Student: How does a small helical protein grip a surface where a helix crowded with positive and negative charges lies beside strands bearing aromatic and greasy side chains? That is the problem at this site on a nuclease from Loccivirinae.

The target sequence: MLTDNLYWYRIKEFLYNHDGDTLKVVVDMGMRVCREVTLRAEGINSPELRGDTLEKARVSRDAAKEWFTKPGRKLVVKTYLDPGSYDRYTAEIFDAETEECFNKFMVDSGFADTYVYKWG

The starting binder, 85 residues long: SPWMKGLSRAEKIAGYEAAIRITRGAIATSKALAQKFTDQFNALPDSDENRDRRRRLRENIRVLEEQIAEDKETLALLKKELAEQ

Predicted structure:
């Protein structure tokens, strides 16, 4: 195989989010299988929920919640299989109709910073 | 608050107003989700078969109620800071 493993899932239900970059949802895996999973928004980092950034972190969390729960959202996730993950997925999240990317929205709106995760 | 450090007065006011709007919306959304999960919990019989699903619903509700309480605190602080601009 010459390409990375790439998977697309629909988000069936939003449950809650801990912060602006980590969200708990129900994904539709196909074949009538749905799973509760934790999504980690790829490439971004939200403020810490403590200390001097606590208020900003809560606003970031709430902005993410509002984006995800906007009426009419048809959400899909794009992810790569992480050999070390069982029920957590690093993902890019999109509205399939508007093509708006959640990860980009959070950075462009000032609710998260860009972040590159390094293995090891 | 160091959150708004380095911004003009007009930018600070706009920032507080946006944060207040977001926080109010999130409280309303959290209440709607908590009610939805409460309705699902009440529709499930209290039996061993439903134990794990009922437990997960209770946890979802608990997290949302905690976030509502936190957001009410944040809302009060944001309003106070806006009034001081």
């Amino acid at each position: 195989m010459l390409t990375d493993n790439l998977y697309w899932y629909r988000i069936k239900e939003f449950l809650y989010n801990h912060d602006g970059d980590t969200l708990k949802v129900v994904v539709d895996m196909g074949m009538r299988v749905c799973r509760e999973v934790t999504l980690r928004a790829e490439g971004i980092n939200s403020p810490e929920l403590r200390g001097d950034t606590l208020e900003k972190a809560r606003v970031s969390r709430d902005a993410a919640k509002e984006w995800f729960t906007k009426p009419g959202r048809k959400l899909v996730v794009k992810t790569y299989l992480d050999p070390g993950s069982y029920d957590r997925y690093t993902a890019e999240i999109f509205d399939a109709e508007t093509e708006e990317c959640f990860n980009k929205f959070m950075v462009d709106s000032g609710f998260a910073d860009t972040y590159v995760y390094k293995w090891g | 608050s160091p959150w708004m450090k380095g911004l003009s007065r007009a930018e600070k006011i706009a920032g507080y107003e946006a944060a207040i709007r977001i926080t109010r919306g999130a409280i309303a959304t959290s209440k709607a989700l908590a009610q939805k999960f409460t309705d699902q919990f009440n529709a499930l019989p209290d039996s061993d078969e439903n134990r794990d699903r009922r437990r997960r619903l209770r946890e979802n509700i608990r997290v949302l109620e905690e976030q509502i309480a936190e957001d009410k605190e944040t809302l009060a602080l944001l309003k106070k800071e806006l009034a001081e601009q």

Tutor: It has to match charges and hydrogen bonds while covering the nonpolar patches, and this binder uses two helices for the job. None of these binders has been made or tested; all structures and outcomes are computed. Each trial edits the best design so far and is compared with it.

Student: What effect does Ile22Val, in the binder's first helix, have on affinity?

Tutor: Predicted affinity falls sharply. Ile22 rests against the target's Asp62, Ala63 and Phe111, whereas the valine variant has no reliable bound arrangement. Valine keeps the branching but is a carbon shorter, so it may leave that patch underfilled.

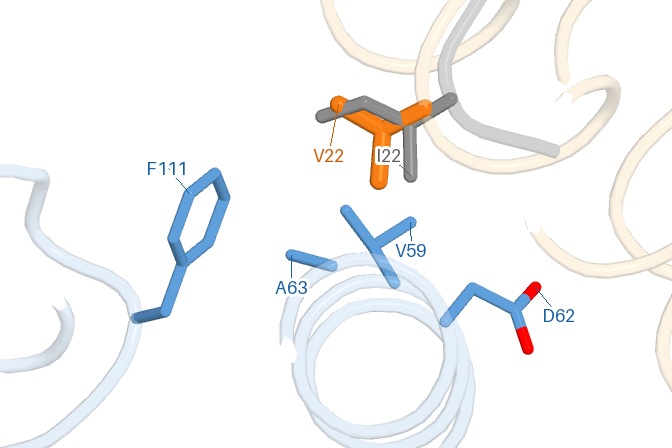
Ile22Val overlaid on the earlier pose, with the old side chain gray, the new one orange, and target Val59, Asp62, Ala63 and Phe111 blue. These views use one predicted model apiece and draw its polar contacts as dashes; the text follows the consensus of the predictions, so the two can differ.

Student: How would you rate Thr23Val, next door?

Tutor: Very harmful, most likely, going by the prediction. Thr23 only grazes the target's Val59 and Asp62, yet with valine the binder finds no convincing placement. Trading a hydroxyl for a methyl beside an acid could be unfavorable, but such faint contacts explain little.

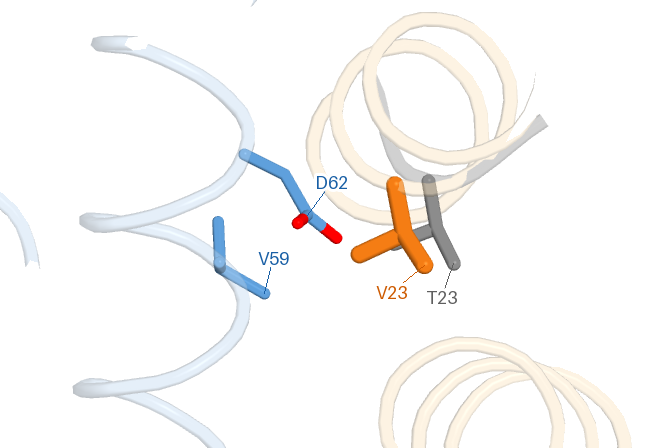
Thr23Val overlaid on the earlier pose, with target Val59 and Asp62.

Student: So if I introduce Gly15Ala, does binding go down?

Tutor: Yes, it is predicted to drop steeply. Gly15, in the first helix, has no lasting contact with the target, and the alanine variant cannot be placed with confidence. Alanine usually suits helices, so perhaps the binder's own fold lacks room for a methyl here; the contacts don't say.

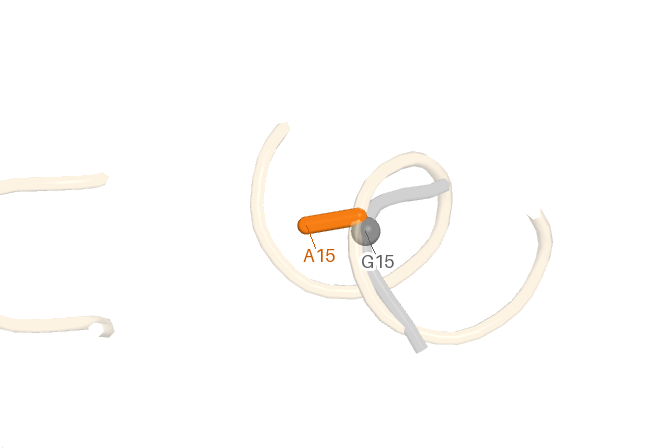
Gly15Ala, with no target residue near enough to draw.

Student: Does Ala26Arg hurt binding?

Tutor: Yes, it hurts predicted binding badly. Ala26 lies against the target's Asp62, and its backbone hydrogen-bonds to Glu66. Arginine might seem a natural partner for those acids, but no dependable complex emerges. The helix probably sits too close here to admit a long side chain.

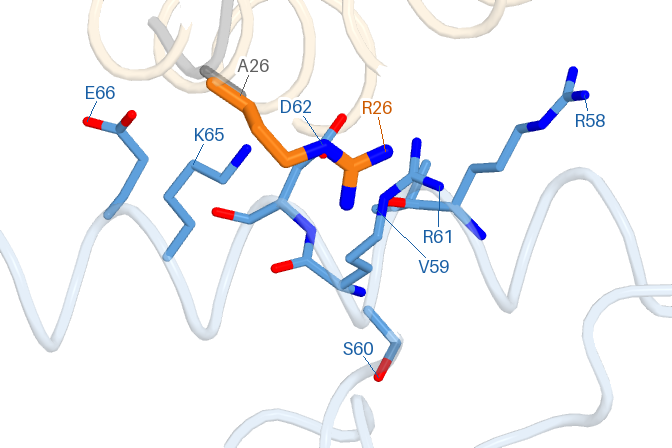
Ala26Arg overlaid on the earlier pose, with target residues including Asp62, Lys65 and Glu66.

Student: If the best design so far acquires Ile22Ala, which way does binding move?

Tutor: Far downward, the prediction says. Alanine removes most of the side chain that meets the target's Asp62, Ala63 and Phe111, and the docking becomes uncertain. As with valine, too little nonpolar bulk is a plausible cause.

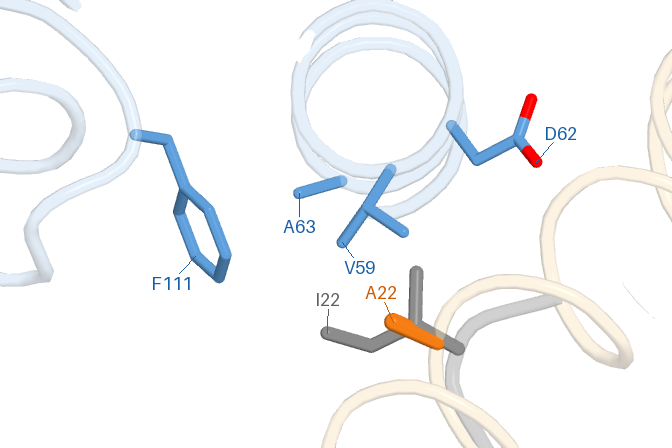
Ile22Ala overlaid on the earlier pose, with target Val59, Asp62, Ala63 and Phe111.

Student: What does Ser1Lys, in the binder's opening loop, do to affinity?

Tutor: Computed affinity decreases greatly. Ser1 hydrogen-bonds to the target's Glu55. Lysine could in principle form a salt bridge there, but the variant has no trustworthy pose. A short hydroxyl may fit better, though one bond at a chain end hardly explains so large a loss.

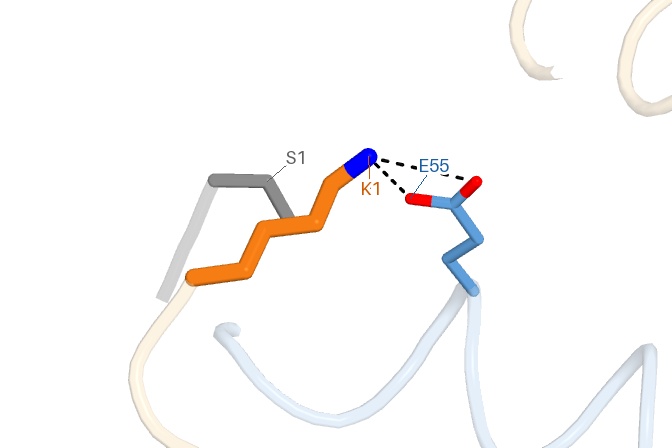
Ser1Lys, with target Glu55.

Student: How does Leu33Ile rate?

Tutor: Strongly harmful in the model. Leu33, on the first helix, leans on Phe14 in a target strand; with isoleucine, the binding geometry is unresolved. The two are isomers, but isoleucine branches right beside the backbone, which may spoil the fit to the ring.

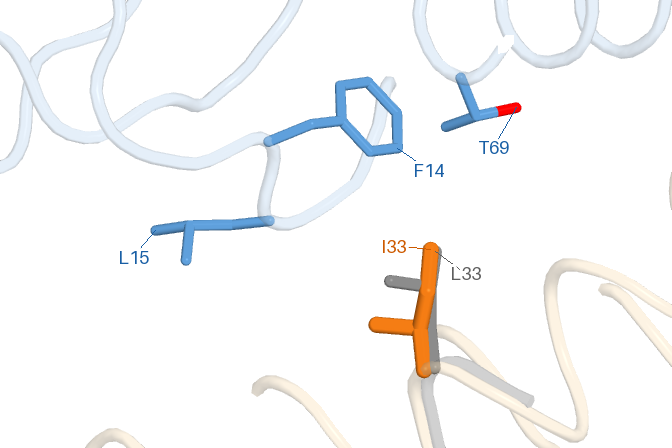
Leu33Ile, with target Phe14, Leu15 and Thr69.

Student: And if I introduce Ala34Val, one residue along, does binding go down?

Tutor: No, predicted binding goes up greatly, and this becomes the best design so far. Neither residue makes steady contact with the target. Elsewhere, the binder's Leu64 now meets target Tyr16, while its Glu73 loses a salt bridge to target Arg58. Valine's extra bulk may adjust how the binder's helices sit together, but that is an inference.

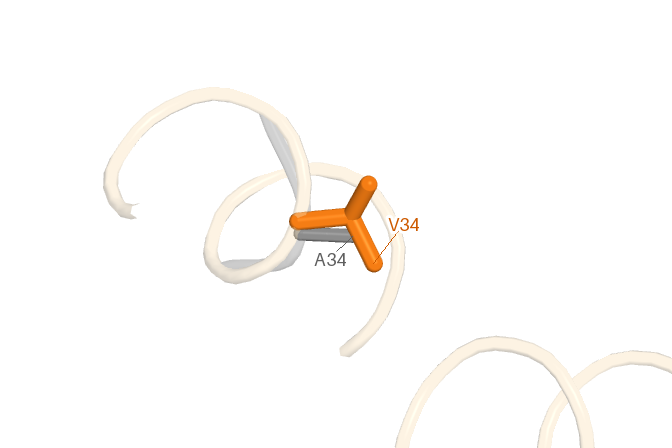
Ala34Val, with no target residue within drawing range.

Student: With Val34 carried forward, does Gln67Leu hurt binding?

Tutor: Yes, it is expected to hurt severely. Gln67, on the second helix, lies along the target's Arg61 and hydrogen-bonds to Lys65 and the backbone of Asn17. The leucine variant settles into no clear position. Its side chain cannot hydrogen-bond, so it probably leaves polar groups covered but unpartnered.

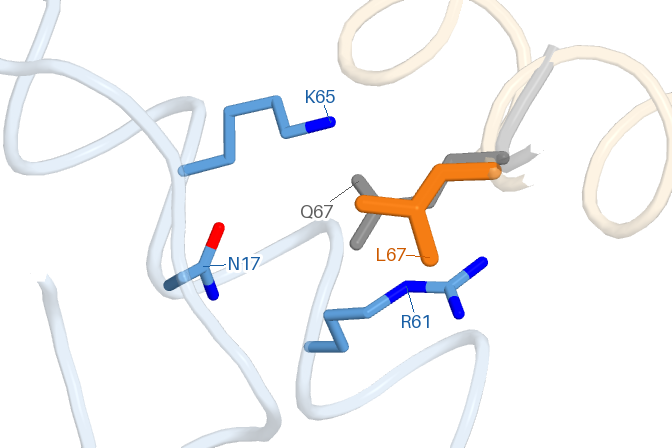
Gln67Leu overlaid on the earlier pose, with target Asn17, Arg61 and Lys65.

Student: Suppose the best design so far takes Glu70Tyr. Where does binding go?

Tutor: Well downward, by the prediction. Glu70, on the second helix, rests against the target's Arg58 and forms a salt bridge with Arg61. Tyrosine yields no credible complex. A ring can stack against arginine, but here that apparently cannot replace a well-placed negative charge.

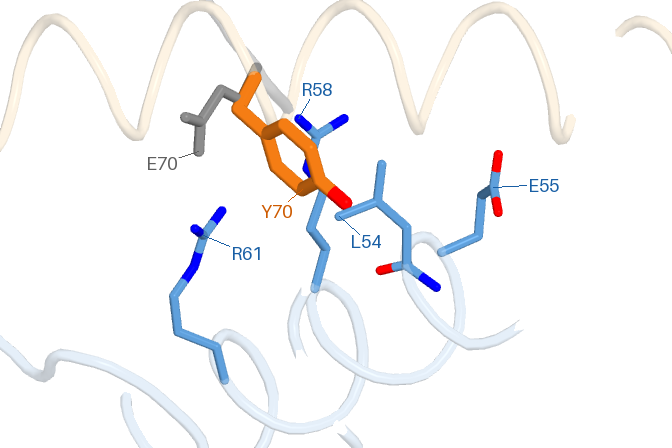
Glu70Tyr overlaid on the earlier pose, with target Leu54, Glu55, Arg58 and Arg61.

Student: What is the effect of Phe37Tyr on affinity?

Tutor: Modelled affinity decreases a great deal. Phe37, on the first helix, covers the target's Leu15, and with tyrosine the binder's placement is in doubt. The added hydroxyl may crowd the spot or be buried without a partner.

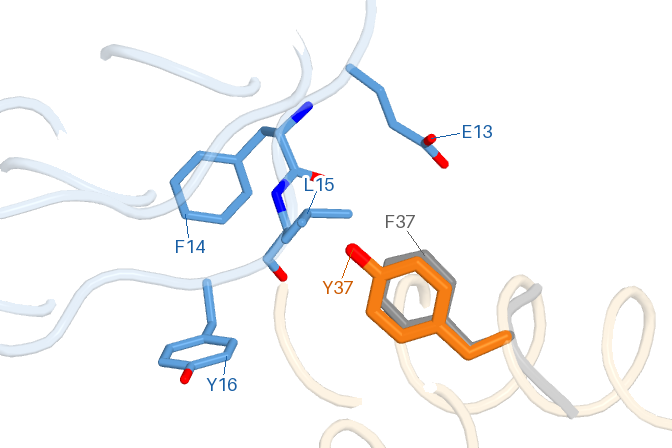
Phe37Tyr overlaid on the earlier pose, with target Glu13, Phe14, Leu15 and Tyr16.

Student: How would you rate Ile22Leu?

Tutor: Very harmful, according to the prediction. In this design Ile22 touches the target's Val59, Asp62, Ala63 and Phe111. Leucine keeps Ala63 and Phe111 and reaches Glu66, but leaves Val59 and Asp62; the binder's Ala19 also loses Val59. Since leucine matches isoleucine in size, the position seems to need shape as well as bulk.

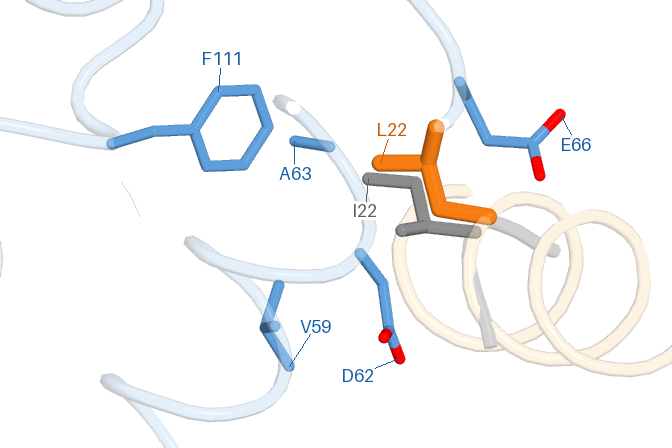
Ile22Leu, with target Val59, Asp62, Ala63, Glu66 and Phe111.

Student: So if I introduce Glu70Asp, does binding go down?

Tutor: Yes, the computed drop is large. Aspartate still lies against the target's Arg58, but its salt bridge is with that residue instead of Arg61, and the binder shifts on the target. Together with the tyrosine result, this suggests that both charge and reach matter.

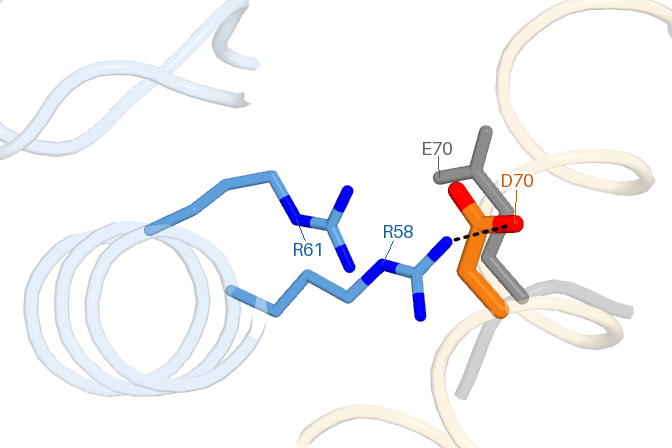
Glu70Asp, with target Arg58 and Arg61.

Student: Does Val63Tyr hurt binding?

Tutor: Yes, heavily, in the prediction. Val63, on the second helix, nestles against the target's Tyr16, and the variant has no well-defined bound position. Two rings can stack, but a space that suits valine is probably too tight for tyrosine.

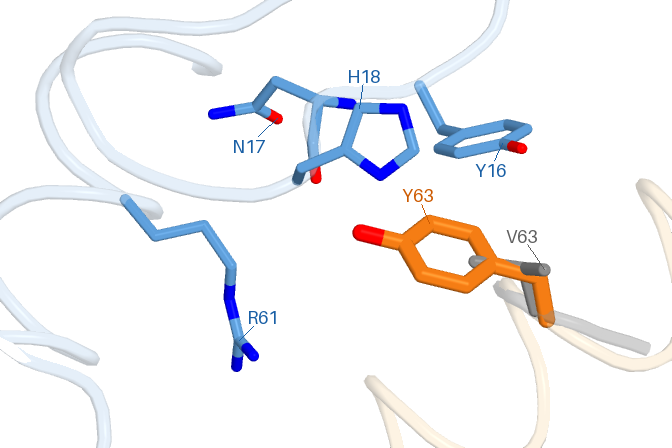
Val63Tyr overlaid on the earlier pose, with target Tyr16, Asn17, His18 and Arg61.

Student: Were the best design so far to acquire Phe37Val, which way would binding move?

Tutor: Steeply downward, the model indicates. The ring that covers the target's Leu15 is gone, and no reliable docking remains. Valine is nonpolar but presumably too short. With tyrosine also faring poorly, the spot appears to prefer a large side chain without a polar tip.

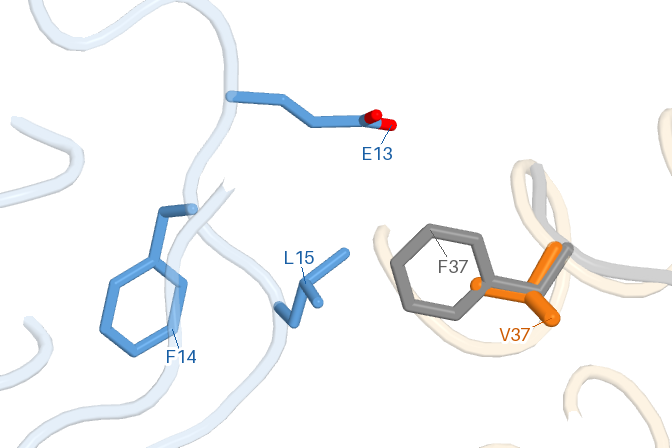
Phe37Val overlaid on the earlier pose, with target Glu13, Phe14 and Leu15.

Student: What does Glu11Gln, in the first helix, do to affinity?

Tutor: Predicted affinity increases, giving a new best design so far. Neither side chain holds a contact with the target. Elsewhere, the binder's Trp3 gains target Val59 as Ile22 loses it, and Glu73 regains its salt bridge to target Arg58. Removing a negative charge while keeping the size may subtly reposition the binder, but the contacts give no direct cause.

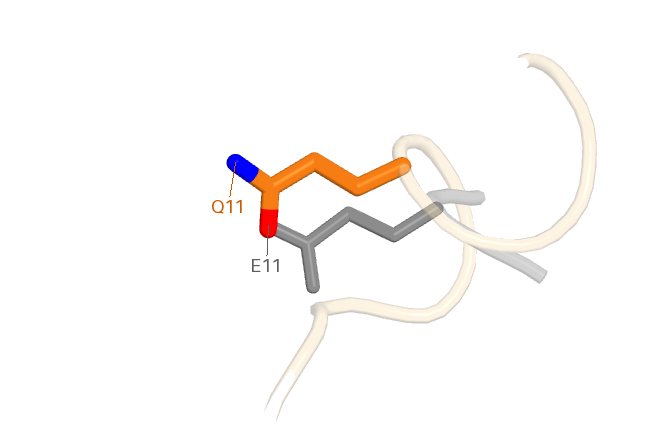
Glu11Gln, with no target residue close enough to show.

Student: With Gln11 and Val34 in place, how does Gln67Asp rate?

Tutor: Neutral, most likely: predicted binding is about the same, so Gln67 stays. Aspartate gives up glutamine's hydrogen bond to the backbone of target Asn17, but still touches Arg61 and forms salt bridges with it and Lys65. The binder's Glu70 also gains a bridge to target Arg58. These changes may offset each other, and unlike leucine, both residues offer polar partners.

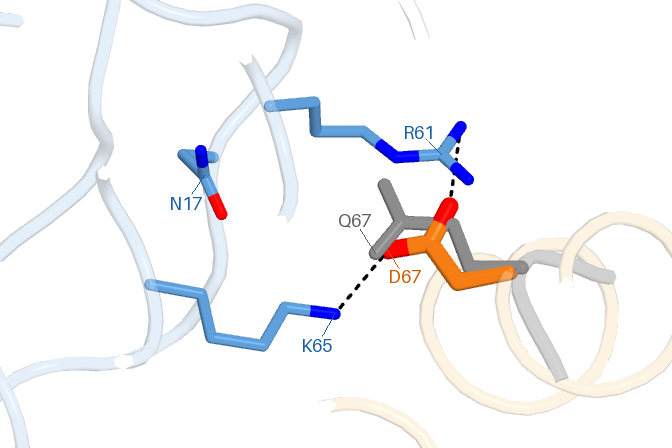
Gln67Asp, with target Asn17, Arg61 and Lys65.

Student: If I introduce Asp71Lys, on the second helix, does binding go down?

Tutor: Yes, it is predicted to drop. Asp71 forms a salt bridge with the target's Arg61 while sitting near the like-charged Asp62. Lysine reverses this, touching and pairing with Asp62 but facing Arg61's positive charge. The binder's Gln40 gains a hydrogen bond to target Glu13, and its Thr74 presses against Arg58. However, binder Ser30 and Gln67 lose their bonds to target Lys65, and Gln67 leaves Arg61. Disturbing that network seems to cost more than the new pairing returns.

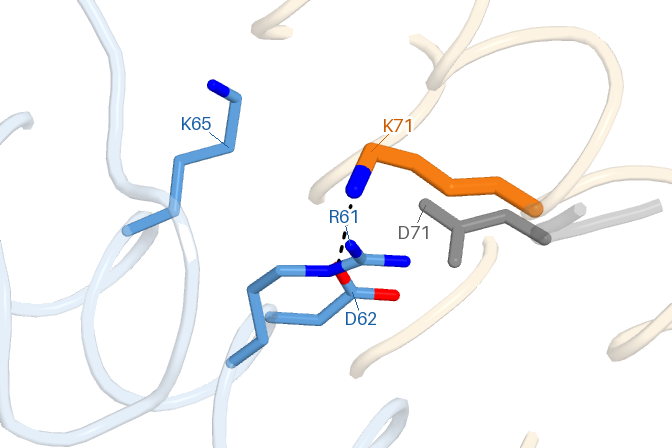
Asp71Lys, with target Arg61, Asp62 and Lys65.

Student: Which design comes out best overall?

Tutor: The one carrying Ala34Val and Glu11Gln. It is predicted to bind far better than the start, with a confidently modelled interface, although neither edited residue steadily touches the target.

Its sequence: SPWMKGLSRAQKIAGYEAAIRITRGAIATSKALVQKFTDQFNALPDSDENRDRRRRLRENIRVLEEQIAEDKETLALLKKELAEQ

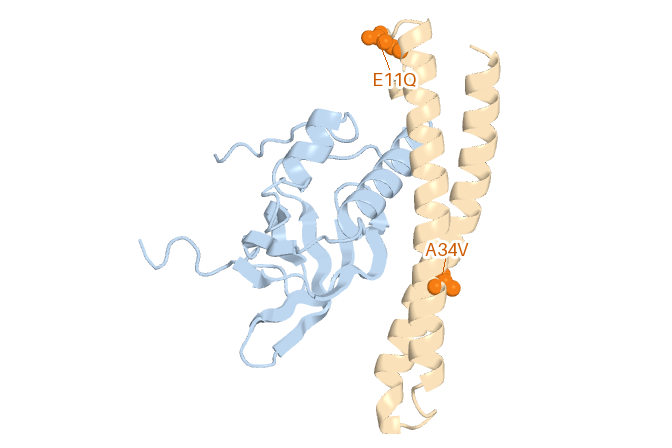
The whole final complex, with the target pale blue, the binder pale orange and the side chains that differ from the start as orange spheres.

Student: What does this target want from a binder, then?

Tutor: The predictions favor closely fitted nonpolar side chains: the binder's Ile22 against target Asp62, Ala63 and Phe111, Leu33 on Phe14, Phe37 on Leu15, and compact Val63 beside Leu64 on Tyr16. They favor keeping binder position 26 small, and retaining Gly15, Thr23 and Ser1, for less clear reasons.

Facing the target's Arg58, Arg61 and Lys65, they favor polar and acidic partners on the binder: glutamine or aspartate at 67, glutamate's full reach at 70, and aspartate over lysine at 71. Away from direct contact, they favor Val34 and Gln11.

What they disfavor is shrinking or reshaping the nonpolar contacts, forcing bulk into close quarters, and placing a greasy or positive side chain against the target's basic cluster.